# Editing a helical minibinder against a YlxR family protein

The target was a YlxR family protein from Chloroflexota, possibly just one domain of it.

Target sequence: MPHRMHVALRTCVVCGKKADKRTLMRVVLTEDGLSVDPSGKMNGRGAYVCPNVSCQETSDMNEVFRKLSRALRIELTDADRQQIRQLASS

The site was a largely hydrophobic surface built from strands, helices and loops, and the starting design was a 73-residue helical minibinder.

Starting sequence: HSEQKLKELAEKLKKYAREILRLARGAAKIIAIFLIMALKQAIEMGDVELAEEYLKNLKEMLEAVKKKKKKQQ

Structure prediction before any mutation:
Amino acid sequence: MPHRMHVALRTCVVCGKKADKRTLMRVVLTEDGLSVDPSGKMNGRGAYVCPNVSCQETSDMNEVFRKLSRALRIELTDADRQQIRQLASS
Amino acid sequence: HSEQKLKELAEKLKKYAREILRLARGAAKIIAIFLIMALKQAIEMGDVELAEEYLKNLKEMLEAVKKKKKKQQ
Repeated sequence: MPHRMHVALRTCVVCGKKADKRTLMRVVLTEDGLSVDPSGKMNGRGAYVCPNVSCQETSDMNEVFRKLSRALRIELTDADRQQIRQLASS
Repeated sequence: HSEQKLKELAEKLKKYAREILRLARGAAKIIAIFLIMALKQAIEMGDVELAEEYLKNLKEMLEAVKKKKKKQQ
């Protein structure tokens, strides 16, 4: 086995582009709501989202929430969405 | 030495987060929120290289948001 393996690719659930998973943000649903998992070690179903401009150009806000809900196999509640908006106000 | 670097990253995070959250709309705002959360956690982990990468992405997103705002005048 070569010492260096191929780059692990993941698909951004919002824009559909593939990138190195290290450059993507892993979003995980916890008991306390949505969180981000830069270590990749948090338990739970995760979804990867790219942190760049091209991702924001392909979707509106409601579409982003729909794609996250599908990827995490949950229904994001109004409370979850409100929590995210509260982070924006801080 | 790396503690000082983490403090600098945290200050830049506060500056860029305030600006991008005020200016961004729609999907860009949601992506920026996740990026801000990721950057905060990288700083708390003490992972300077990861924090610098997320900060670079945040700065690039802010520049793009400013560019779109000019175009809409």

The binder's second helix lay across target strand residues such as M25 and V36 and helical residues such as F65 and I84. Its third helix ran past target P38 and P51. All structures and binding outcomes here were computed, not measured.

## 1. Mutant Q4→R

In terms of predicted binding, Q4→R was neither a gain nor a loss relative to the starting design. Neither side chain made steady contact with the target from this spot in the binder's first helix, so the added charge had no obvious partner. The starting design remained the current lead.

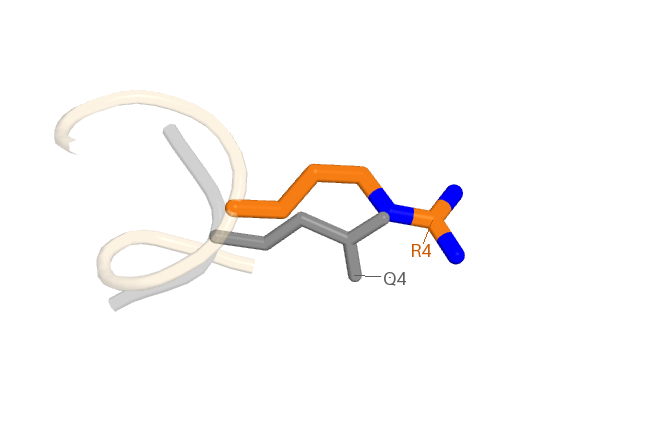
Q4→R, with the old side chain gray and the new one orange; target residues are blue in close-ups, but none is near enough to appear here. Only one of the repeated predictions is pictured each time, with dashes for its possible hydrogen bonds; the discussion ignores those that don't recur across predictions.

## 2. Mutant F34→Y

The F34→Y variant was predicted to bind far worse and was dropped. F34, in the binder's second helix, had nestled among target M25, V27, L34, V36 and L68, whereas the mutant could not be placed reliably. Tyrosine adds only a hydroxyl, but burying that polar group in such a greasy pocket was probably costly.

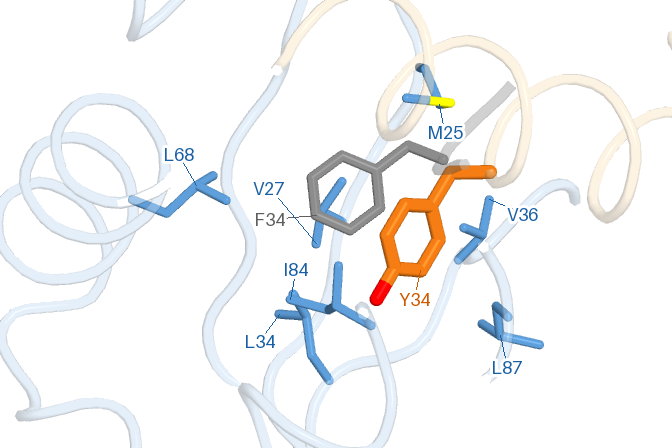
F34→Y, shown with target M25, V27, L34, V36 and L68.

## 3. Mutant F34→W

Bottom line on F34→W: poorer predicted binding, so phenylalanine stayed. Its packing against the target's strands and L68 again gave way to an uncertain binding arrangement. Tryptophan is also hydrophobic and aromatic, which suggests that its double ring was too bulky for the pocket.

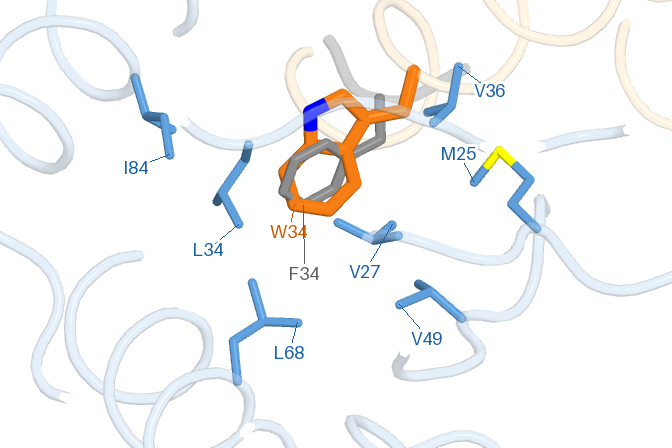
F34→W, shown with target M25, V27, V36, V49 and L68.

## 4. Mutant L35→I

In terms of modelled binding, L35→I was an improvement, and the mutant became the current lead. Both side chains reached from the second helix to target M25 and P51. The new contacts appeared on the third helix, where binder Y54 met target M25 and binder M61 met target Q56. Isoleucine branches closer to the backbone, which may have let the neighboring helix settle more snugly.

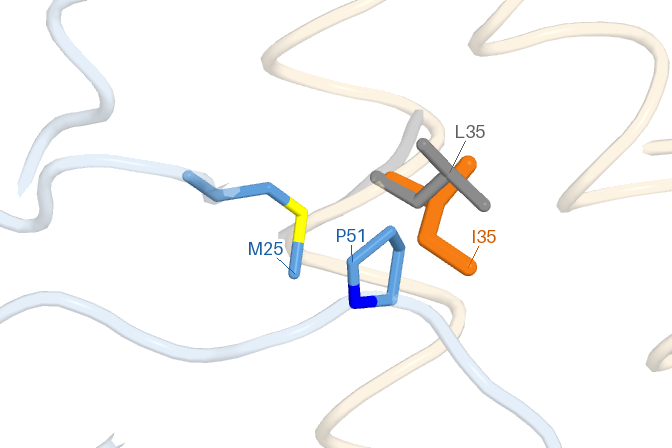
L35→I beside target M25 and P51.

## 5. Mutant I20→V with I33→V

The variant carrying I20→V and I33→V was predicted to bind better, and both edits were carried forward. Binder position 20, in the first helix, had no lasting target contact either way. In the second helix, V33 kept target I84 and A88 while trading R85 for L87.

Binder A27 also gained a backbone-to-backbone hydrogen bond with target S59, and binder K29 reached target M61 and A88, although some packing was lost elsewhere. The smaller valine may have allowed a closer approach to the target's last helix, but neither edit was tested alone.

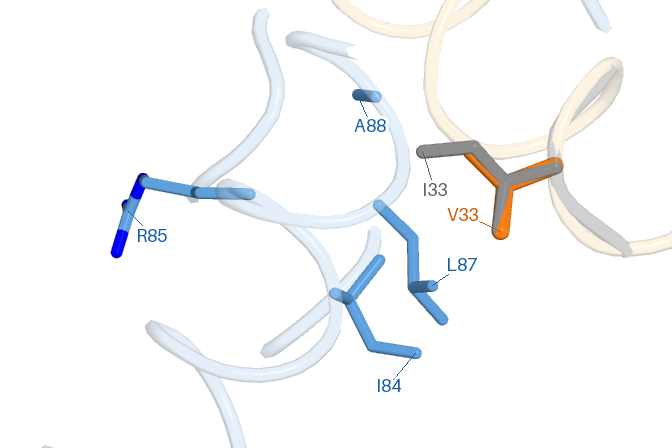
I33→V beside target I84, R85, L87 and A88.

## 6. Mutant F34→I

Bottom line on F34→I: much poorer predicted binding, and the edit was discarded. Isoleucine still touched target M25 and V27 but no longer reached V36 or L68. The hydrogen bonds from binder A27 and Q41 to the target backbone also disappeared. Together with the tyrosine and tryptophan results, this suggested a pocket closely matched to phenylalanine's flat, nonpolar ring.

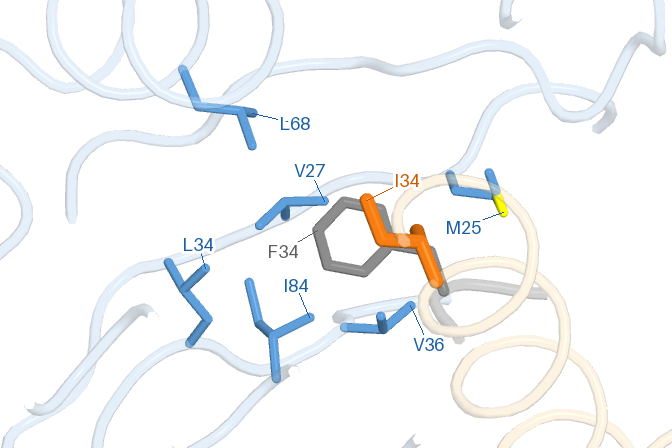
F34→I, shown with target M25, V27, V36 and L68.

## 7. Mutant N57→L

In terms of predicted binding, N57→L was a step backward from the current lead and was not kept. Like asparagine, leucine at this third-helix position touched only target P51. Binder A28 and I31 lost their respective contacts with target Q56 and C55, while the end of the third helix gained others. Extra hydrophobicity apparently did not help when it reached no new surface.

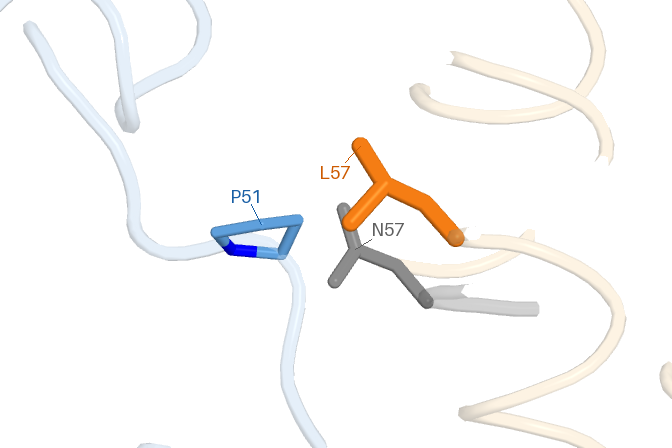
N57→L beside target P51.

## 8. Mutant K68→A

The K68→A variant was expected to bind about equally well, so the current lead stood. Near the end of the binder's third helix, neither lysine nor alanine held a steady target contact. Removing the charge seemed to cost little in this design.

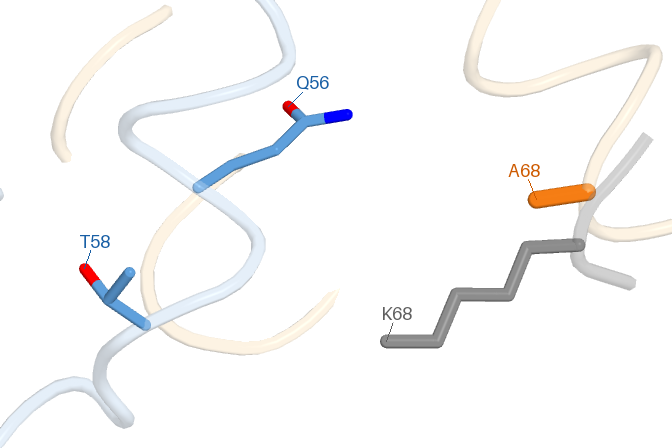
K68→A, shown with target Q56 and T58.

## 9. Mutant L21→M

Bottom line on L21→M: poorer computed binding, so leucine stayed. Both residues rested against target A88 from the binder's first helix. Elsewhere, some packing returned, but binder A27 lost its hydrogen bond to target S59 and binder K29 lost target M61. Compact, branched leucine may have seated this end of the binder better than a longer side chain could.

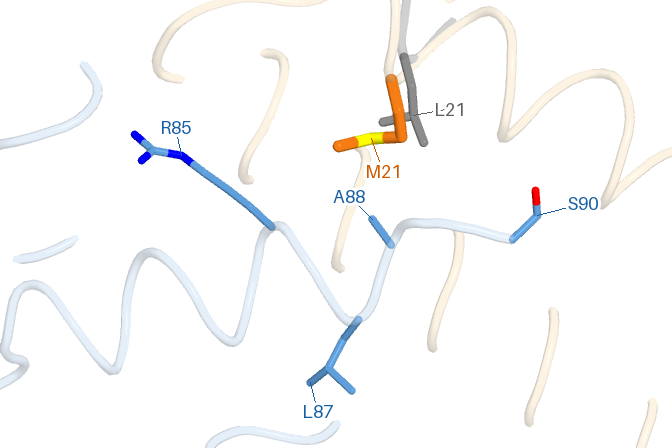
L21→M, shown with target R85, L87, A88 and S90.

## 10. Mutant L21→F with K29→E

In terms of modelled binding, L21→F with K29→E was a step backward, and neither edit was retained. Binder F21 kept target A88 and added R85 and S89, including a backbone hydrogen bond with R85. In the second helix, E29 gave up lysine's contacts with target M61 and A88 for a salt bridge to R85.

Meanwhile, binder I30 lost target I84, binder V33 lost target L87, and the hydrogen bond to target S59 vanished. Gains at the rim may have come at the expense of central packing, though the edits' separate effects were unknown.

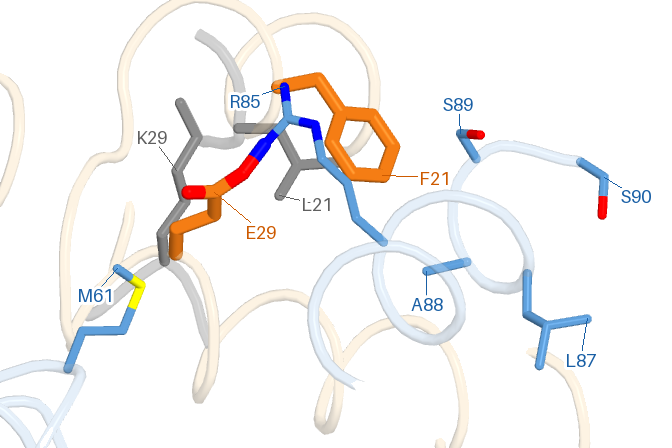
L21→F and K29→E, shown with target M61, R85, A88 and S89.

## 11. Mutant G26→K with A28→G

The variant with G26→K and A28→G was predicted to bind far worse and was set aside. G26, in the loop before the binder's second helix, had grazed target S59, D60 and M61, while binder A28 had leaned on target Q56. Neither replacement made stable contact, and neighboring A27 lost its hydrogen bond to target S59.

Glycine permits turns that other residues resist, but it tends to destabilize helices. Removing it from the loop or adding it to the helix could therefore have disturbed this corner.

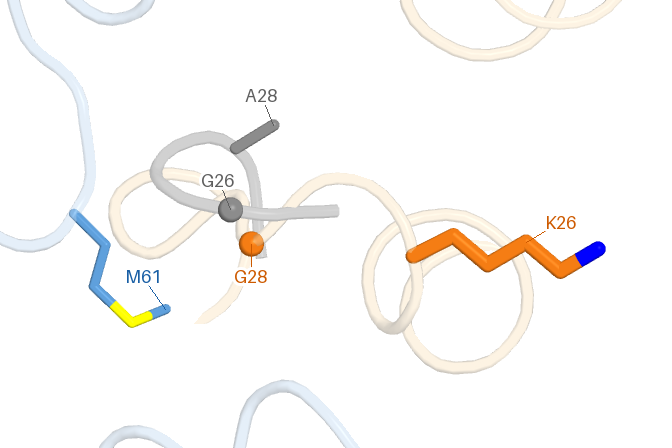
G26→K and A28→G near target M61, with the old binder laid onto the new pose.

## 12. Mutant I30→Y with E60→Q

Bottom line on I30→Y with E60→Q: much poorer predicted binding, leaving the current lead unchanged. I30, in the binder's second helix, had fitted against target M61, V64, F65 and I84, while E60 in the third only brushed target V53. The mutant gave no dependable bound structure. A large ring with a polar tip in that hydrophobic patch was the likelier culprit, but it was not isolated.

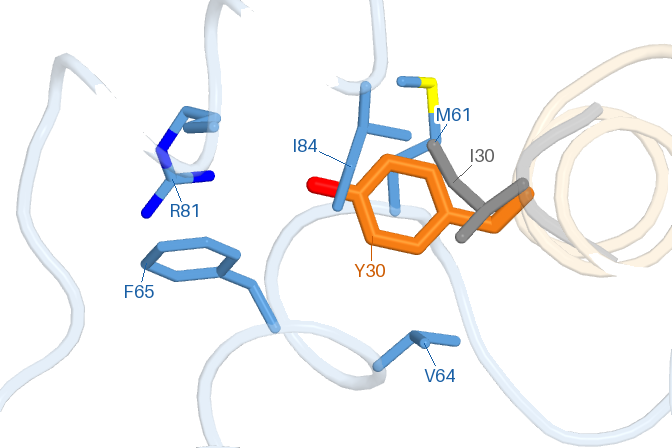
I30→Y, shown with target M61, V64, F65 and I84.

## 13. Mutant N57→W

In terms of predicted binding, N57→W was an improvement and gave the new current lead. Where asparagine had touched only target P51, tryptophan also covered T23, L24 and M25. Binder Y54 picked up target P38 as well. The broad indole ring probably succeeded by spanning surface that leucine had been too small to reach.

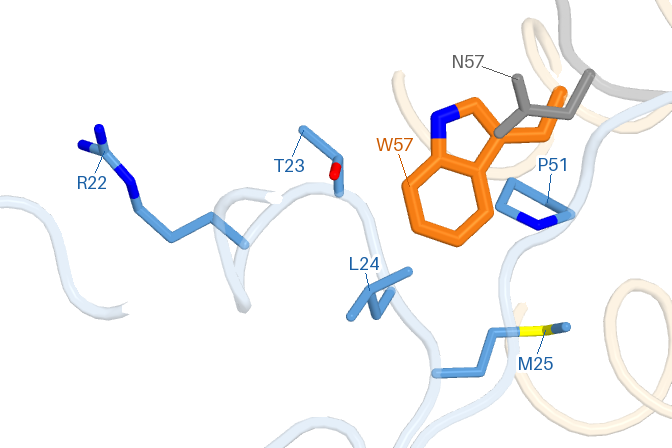
N57→W, shown with target R22, T23, L24, M25 and P51.

## 14. Mutant L21→F with I30→F

The variant combining L21→F and I30→F was predicted to bind far worse and was rejected. Binder L21 had contacted target A88, and binder I30 target M61, V64 and I84, but the mutant's placement was too uncertain to assign contacts. Another setback with a ring at position 30 hinted at limited room there. However, L21→F had also appeared in an earlier losing pair and could have contributed.

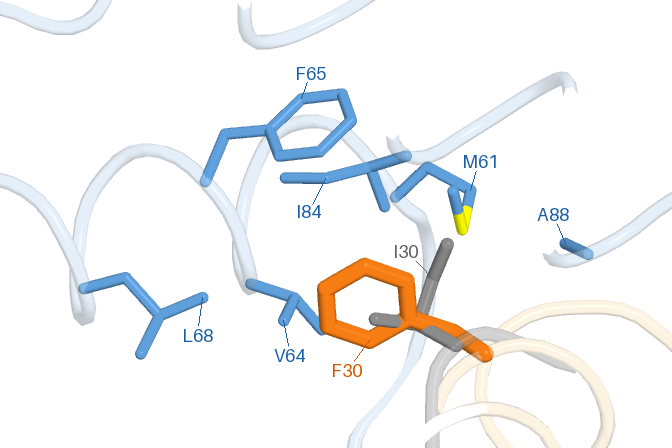
I30→F, shown with target M61, V64, F65, L68 and I84.

## 15. Mutant A38→G with M61→Y

Bottom line on A38→G with M61→Y: improved predicted binding, and both edits joined the current lead. In the binder's third helix, M61 had only skimmed target P51, whereas Y61 lay along P51, N52 and V53. In the second helix, G38 exchanged alanine's packing on target V36 for glancing contact with V36 and P38.

Binder M37 gained target L87 and binder L50 gained target P38, while the hydrogen bond to target S59 was among the losses. Tyrosine's wider coverage was a plausible benefit, but the room left by glycine may also have mattered.

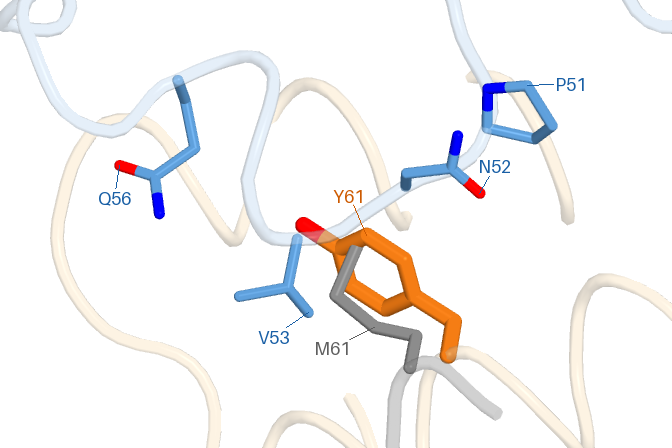
Binder M61→Y, shown with target P51, N52, V53 and Q56.

## 16. Mutant A27→G with A64→G

In terms of computed binding, A27→G with A64→G was neither a gain nor a loss, so both alanines stayed. At the start of the binder's second helix, G27 traded packing on target D60 for the backbone hydrogen bond to S59. In the third helix, G64 kept only a light touch on target V53. These small changes may have offset each other.

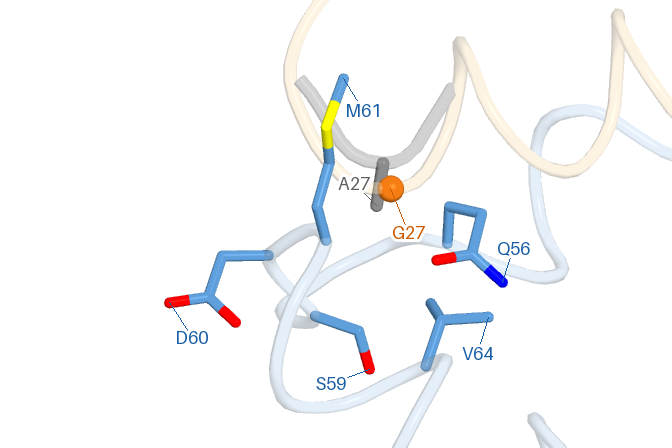
A27→G, shown with target Q56, S59, D60, M61 and V64.

## 17. Mutant L50→A with Y61→I

The variant with L50→A and Y61→I was predicted to bind worse and was not adopted. Both edits shrank side chains on the binder's third helix. A50 scarcely reached target P38, where leucine had packed, and I61 kept target V53 but lost P51 and N52. Binder A42 gained target P38, apparently without making up for the reduced loop coverage. Either edit could have been responsible.

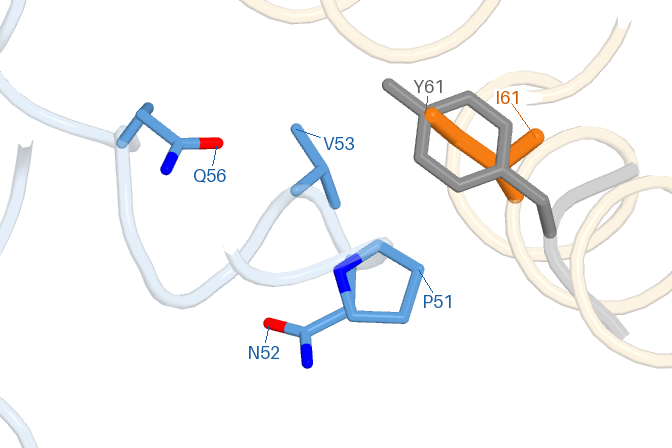
Y61→I, shown with target P51, N52, V53 and Q56.

## The final design and what this target wants

The best design was mutant 15, which carried I20→V, I33→V, L35→I, A38→G, N57→W and M61→Y. It was predicted to bind far better than the start, with a confidently modelled interface.

Final sequence: HSEQKLKELAEKLKKYAREVLRLARGAAKIIAVFIIMGLKQAIEMGDVELAEEYLKWLKEYLEAVKKKKKKQQ

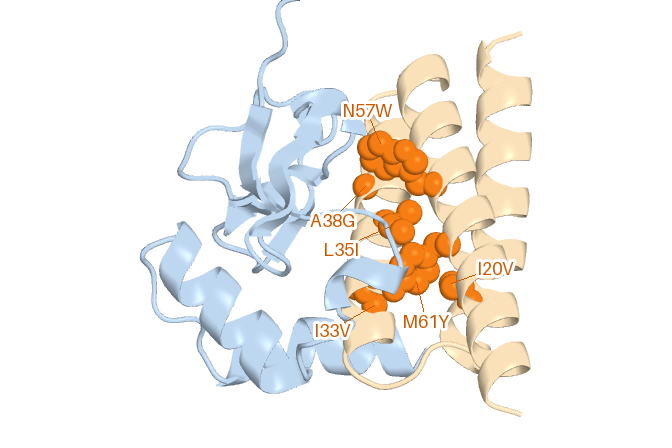
The whole final complex, with the target pale blue, the binder pale orange and the side chains that differ from the start as orange spheres.

The predictions favored closely fitted hydrophobic residues on the binder's second helix: phenylalanine at 34 for the pocket around target M25, V27, V36 and L68, isoleucine at 30 against the target's helices, and isoleucine at 35 beside target M25 and P51. Valine at binder position 33 was favored as part of a pair.

On the third helix, they favored broad aromatic side chains around target P51: tryptophan at binder position 57 and, on evidence from paired edits, tyrosine at 61, with leucine kept at 50 against target P38. The edits at binder positions 4 and 68 made little difference when tested.

The predictions argued against making binder F34 larger, smaller or more polar, and against methionine at 21 or leucine at 57. Paired edits also cautioned against aromatic rings at 21 or 30, and against disturbing the binder's turn around G26 and A28.